Tuning a nanobody against a bacterial MIP18 family-like protein

The target was a bacterial MIP18 family-like domain-containing protein: MDTVIRNKLAAVLDRVKDPENGMPVSEMGLVAGIKYKDAAHLFEIYFYPAEGAKACCVLLQMNAYSTMEKLIKEEMGKEFPYDKVIFKTA

The starting nanobody, numbered sequentially and not by an antibody scheme, was: QVQLQESGGGLVQAGGSLRLSCAASGNFLLIAILGWYRQAPGKEREFVAAISYGGRTNYADSVKGRFTISRDNAKNTVYLQMNSLKPEDTAVYYCASGYEYYWGQGTQVTVSS

Computed backbone of the complex, before any changes:
Amino acid sequence: MDTVIRNKLAAVLDRVKDPENGMPVSEMGLVAGIKYKDAAHLFEIYFYPAEGAKACCVLLQMNAYSTMEKLIKEEMGKEFPYDKVIFKTA
Amino acid sequence: QVQLQESGGGLVQAGGSLRLSCAASGNFLLIAILGWYRQAPGKEREFVAAISYGGRTNYADSVKGRFTISRDNAKNTVYLQMNSLKPEDTAVYYCASGYEYYWGQGTQVTVSS
């Protein structure tokens, strides 16, 4: 079960790309990780704090959080149509 | 938060090998990027290697061909296989999440000539 979910999550993070440079979210350093709350049918997607970004400051400047959140949420809905998605700061 | 714990450091002769491990915790189903940085005394911390969840790797030029990064996604654990070690590789090696966002405590690697 967890392996299937993890593979679907990895596929989502690979398919969603920065509109400016085409870099997959999986490689941008934006997403810290993902938790799943089984009872709530809820994915919590954690972003790194913007203030702490030394290595990927250009990526943070080019991507408004709301734009990347919208793109990620759309792809998550395709893979997990019956689950909710929220975004948090790690 | 992601919490990171390194292990596997030590003293080794030049030409030798070491394997570092880093366990990431915090009840995450997935941690997207894990990597390694190092800091020698009196120098700035420098990038060594990173690996995405899907297995894509990136290496500093100084370690290409000698170091191999890998990960076990079920355990949220990242490894650094260091071969052909040189005295210049002597440093505290830090496991990192999201390139430079979160760090472990560090593990000392000392390469004697």

Every structure and binding outcome here was a computed prediction, with no experiment behind it.

We began with G54V in CDR2, and predicted affinity was maintained. The glycine had no steady contact, while valine packed on A10 in a target helix. That small addition did not appear to matter, and the starting design stayed as our reference, the best design so far.

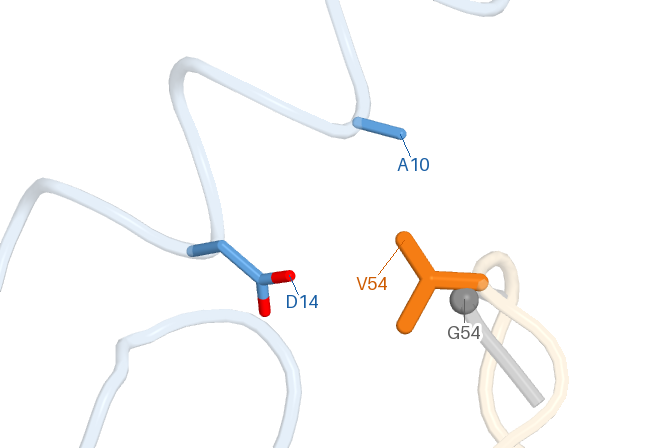
G54V beside target A10 and D14, with the old side chain in gray, the new one in orange and target residues in blue. Each close-up shows one of several predicted models, with close polar atoms joined by dashes; only those that persist from model to model count as bonds in the text.

Grafting L29D onto the reference improved its predicted grip. This CDR1 leucine had packed on target R6 and L9 and shared a backbone hydrogen bond with R6. Aspartate gave those up, kept the backbone pairing with target I34, packed on M1 and hydrogen-bonded to the backbone of Y36. The edge of this target strand may suit a polar side chain that can accept such a bond. L29D was carried forward.

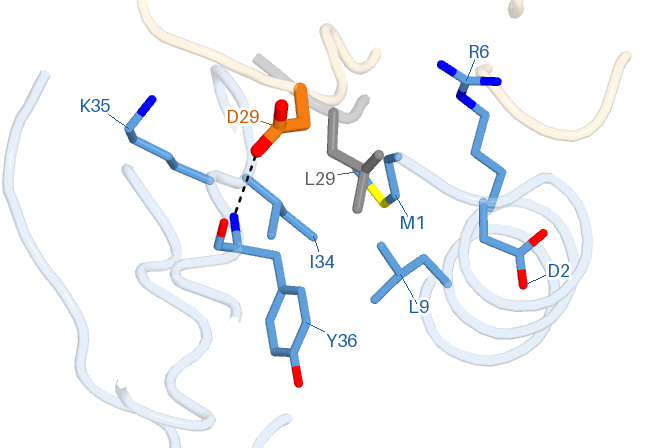
L29D with target M1, R6, L9, I34, K35 and Y36.

The computed verdict on Y53F, in CDR2, was unchanged binding. Tyrosine had rested on target R6 and A10, and phenylalanine rested on A10 and L13, while binder R56 lost its salt bridge to target D14. The hydroxyl seemed dispensable, but with no gain the reference stood.

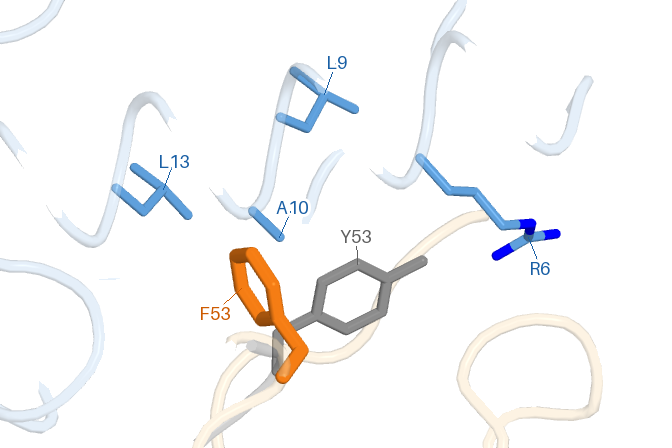
Y53F with target R6, L9, A10 and L13.

Now consider G54V again, which on the design carrying D29 was predicted to improve binding. Glycine had only grazed target A10 and D14, whereas valine packed on both and on S26. It had reached only A10 in the earlier step, so the fuller fit may explain the difference. A mutation's worth can depend on its background, and this variant became the reference.

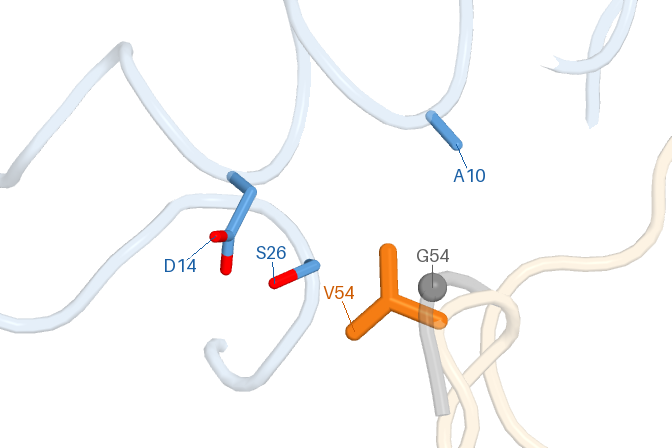
G54V with target A10, D14 and S26.

The Y53R variant was compared with the reference, and its predicted binding was far worse. Tyrosine had packed on target A10 and hydrogen-bonded to R6, but with arginine the complex could not be modelled reliably. Plausibly, a flexible positive side chain near target R6 was a poor substitute for an aromatic ring. We kept the tyrosine.

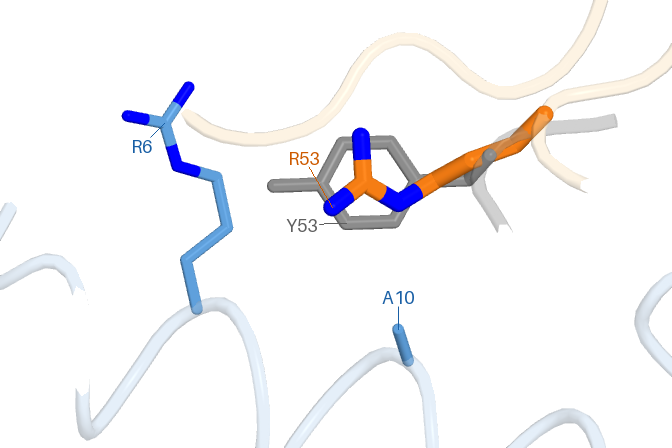
Y53R with target R6 and A10.

Following G98L in CDR3, predicted affinity decreased. The glycine backbone had hydrogen-bonded to target Y48. Leucine packed on Y48 and G29 instead, and its binder neighbors S97 and Y99 lost their hydrogen bonds to target Y48 and E27, respectively. The extra bulk probably rearranged the loop at a cost that new packing could not repay, so glycine stayed.

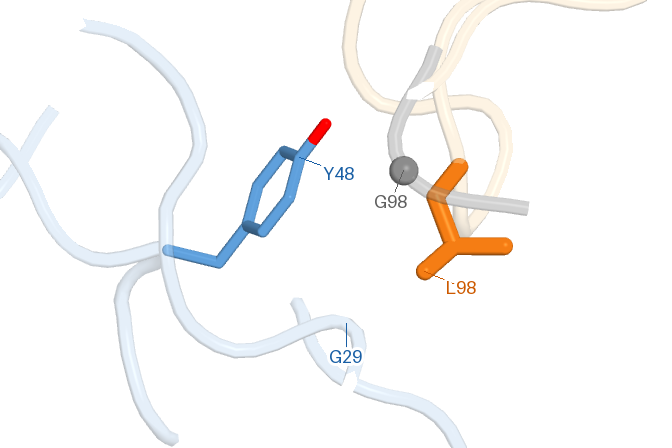
G98L with target G29 and Y48.

Putting F28T into CDR1 greatly loosened the modelled grip. Phenylalanine had lain across target A32, G33 and Y46. Threonine still reached the latter two, but the binder shifted, its D29 lost the bond to target Y36, and its L30 left target L9 and L13. This suggested that the ring had been seating the whole loop, and F28 was retained.

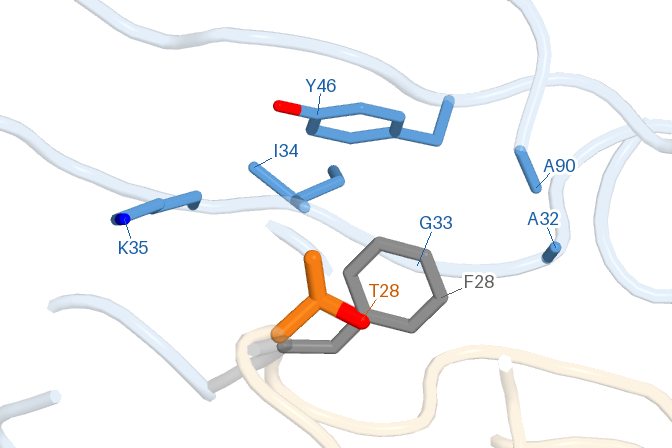
F28T with target A32, G33, I34, K35, Y46 and A90.

For Y99K in CDR3, the prediction was reduced binding. Tyrosine had packed on target G29 and hydrogen-bonded to the backbone of E27. Lysine did neither and lay against target K54, putting two positive charges together. Either the lost contacts or that pairing could have been responsible, and the mutation was dropped.

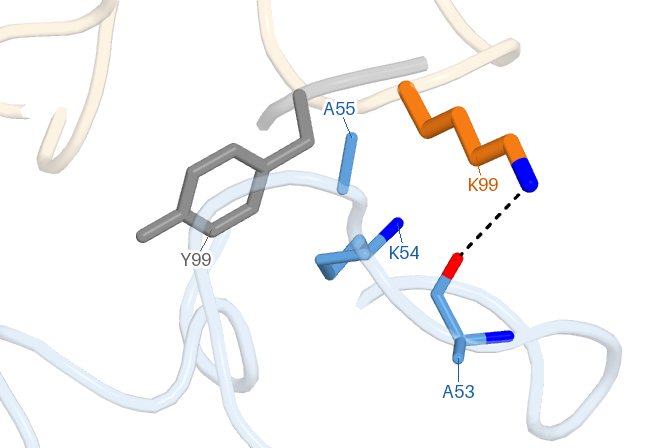
Y99K with target A53, K54 and A55, the old binder laid onto the new pose.

Take I31E in CDR1, which was computed to worsen binding sharply. Isoleucine had made only glancing contact with target A32 and G33, yet glutamate left no trustworthy binding arrangement. Such light contacts did not explain the loss, though the isoleucine may have supported the loop's shape. It stayed in place.

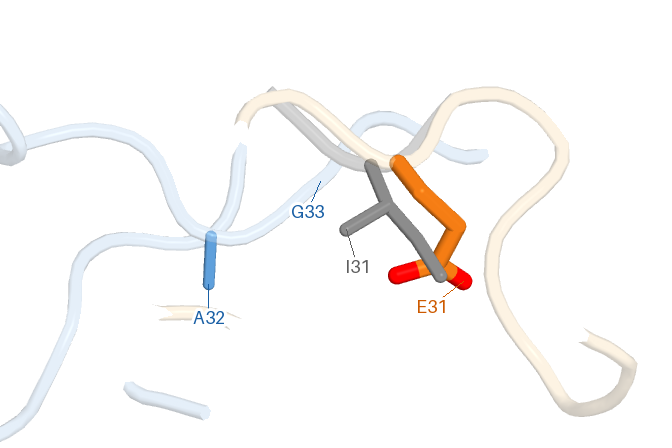
I31E with target A32 and G33.

When F28N was set against the reference, its modelled binding was judged far worse. Where phenylalanine had covered target A32, G33 and Y46, asparagine gave no dependable placement of the binder. Two smaller polar residues had now fared badly here, pointing to a need for a broad hydrophobic side chain over the target's strands. The reference was unchanged.

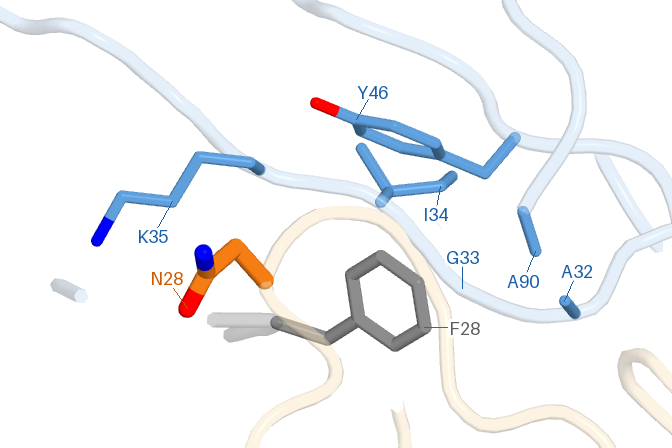
F28N, laid onto the earlier design's pose, with target A32, G33, I34, K35, Y46 and A90.

With A32K+I33E in CDR1, expected affinity fell steeply. Binder A32 had packed on target V31 and paired backbones with target A32, while binder I33 had packed on target S26 and E27. The double mutant yielded no credible complex. Burying a lysine or placing a glutamate by target E27 could each be costly, but this step could not separate them, and neither was kept.

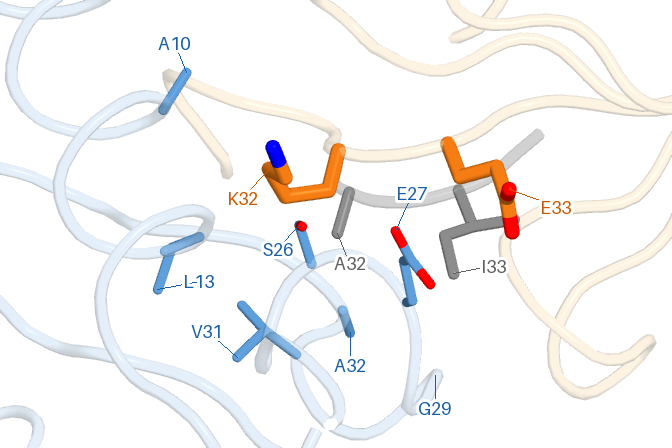
A32K+I33E with target A10, L13, S26, E27, V31 and A32.

Adding S52T to CDR2 left the predicted grip about the same. Serine had just brushed target S26, and threonine packed on E27. There seemed to be room for the extra methyl group but little reward, so serine remained.

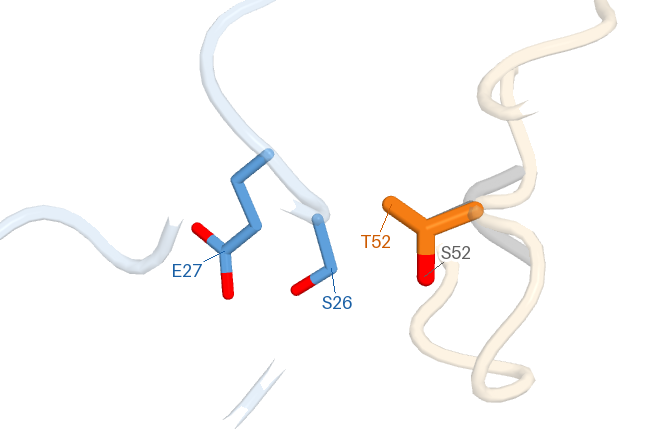
S52T with target S26 and E27.

The computed verdict on L30I+A32V in CDR1 was greatly improved binding. Leucine had packed on target L9, L13 and I34, and isoleucine packed on M1 and L9. Valine kept the alanine's contact with target V31 and added S26. Both backbone pairings survived, and binder S52 gained a hydrogen bond to target E27. Beta-branched residues favor an extended backbone, which may have suited pairing with the target strand. Neither mutation could be credited alone, and both entered the reference.

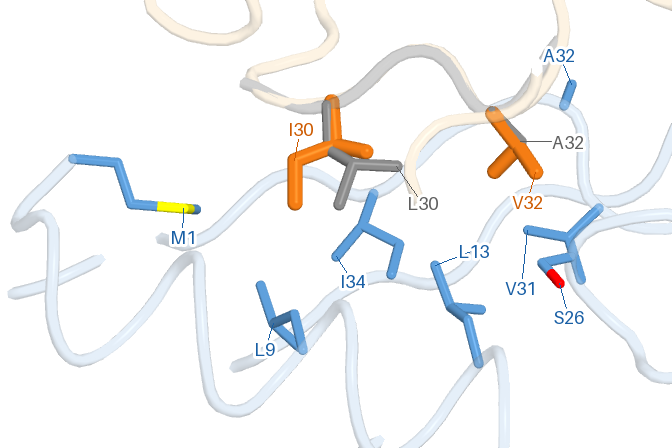
L30I+A32V with target M1, L9, L13, S26, V31, A32 and I34.

Then consider S97A in CDR3, which was predicted to improve binding. The serine had once hydrogen-bonded to target Y48 but by now hardly reached it, and neither did alanine. Binder Y101 also lost its packing on target A53, so the contacts offered no explanation for the gain. S97A was carried forward.

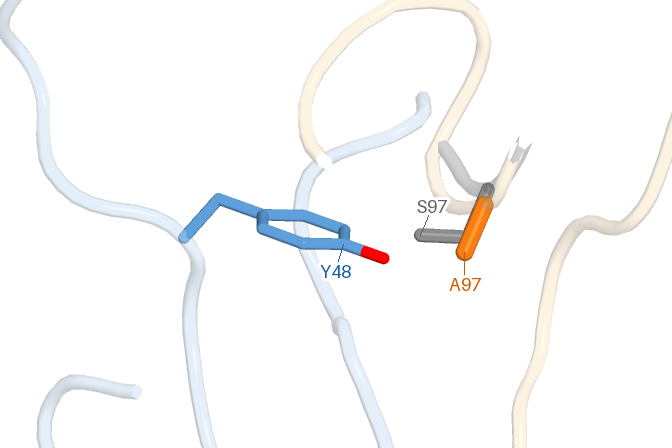
S97A with target Y48.

Y53F was tried against this newer reference, and its predicted binding was judged equivalent. Tyrosine had packed on target A10, and phenylalanine spread over R6, L9 and A10. As before, the ring seemed to matter more than the hydroxyl, and we stayed with tyrosine.

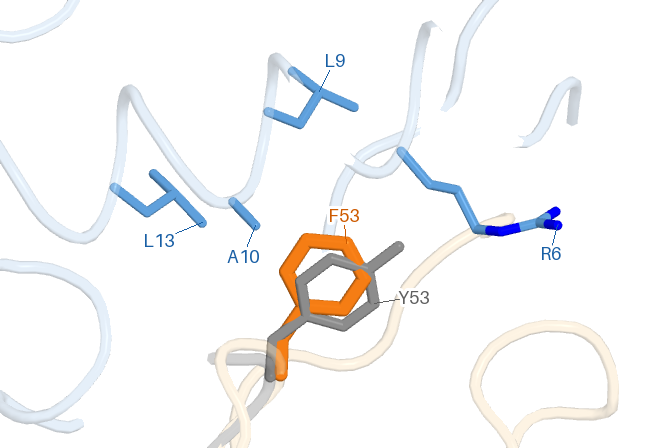
Y53F in the newer background, with target R6, L9, A10 and L13.

After Y101F in CDR3, computed affinity held steady. Tyrosine had packed on target Y48 and G52 and hydrogen-bonded to the backbones of P49 and A53. Phenylalanine packed on all four, perhaps making up for the lost bonds. The reference stood.

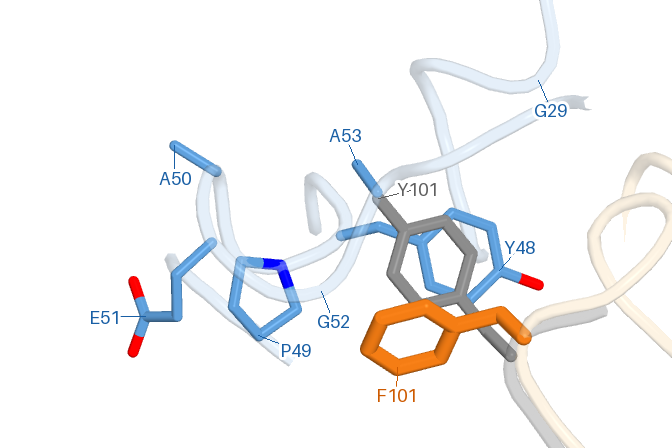
Y101F with target Y48, P49, G52 and A53.

The best design overall carried L29D+L30I+A32V+G54V+S97A. It was predicted to bind far better than the start, with a confidently modelled interface, and its sequence was: QVQLQESGGGLVQAGGSLRLSCAASGNFDIIVILGWYRQAPGKEREFVAAISYVGRTNYADSVKGRFTISRDNAKNTVYLQMNSLKPEDTAVYYCAAGYEYYWGQGTQVTVSS

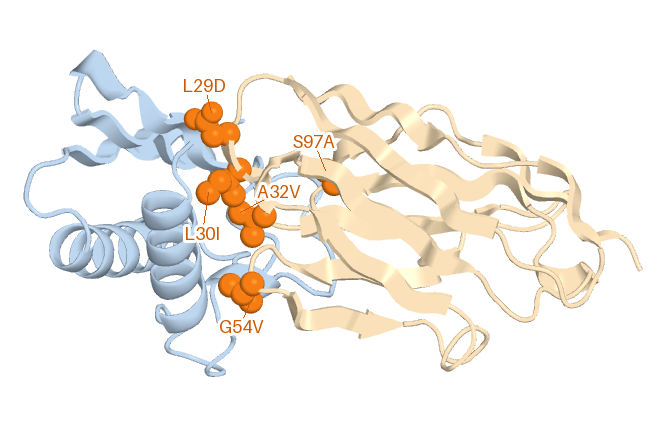
The final complex, with the target in pale blue, the binder in pale orange and side chains that differ from the start as orange spheres.

So what did this target want? Above all, the predictions favored a CDR1 paired with the target strand from A32 to I34. That meant a large hydrophobic ring at binder position 28 and an aspartate at 29, which in the final model bonded to the backbone of target Y36 and formed a salt bridge with K35. They also favored branched hydrophobic residues along the binder's 30 to 33 stretch.

In CDR2, the predictions favored an aromatic ring at 53 and, with D29 present, valine at 54 against the target's helices, while binder R56 bridged to target D14 and E27. In CDR3, they favored alanine at 97, glycine at 98 against target Y48 and tyrosine at 99, and accepted either tyrosine or phenylalanine at 101. The changes to avoid, by these predictions, were small polar residues at binder position 28, bulk at 98, glutamate at 31, the lysine and glutamate pair at 32 and 33, and positive charges in place of the rings at 53 and 99.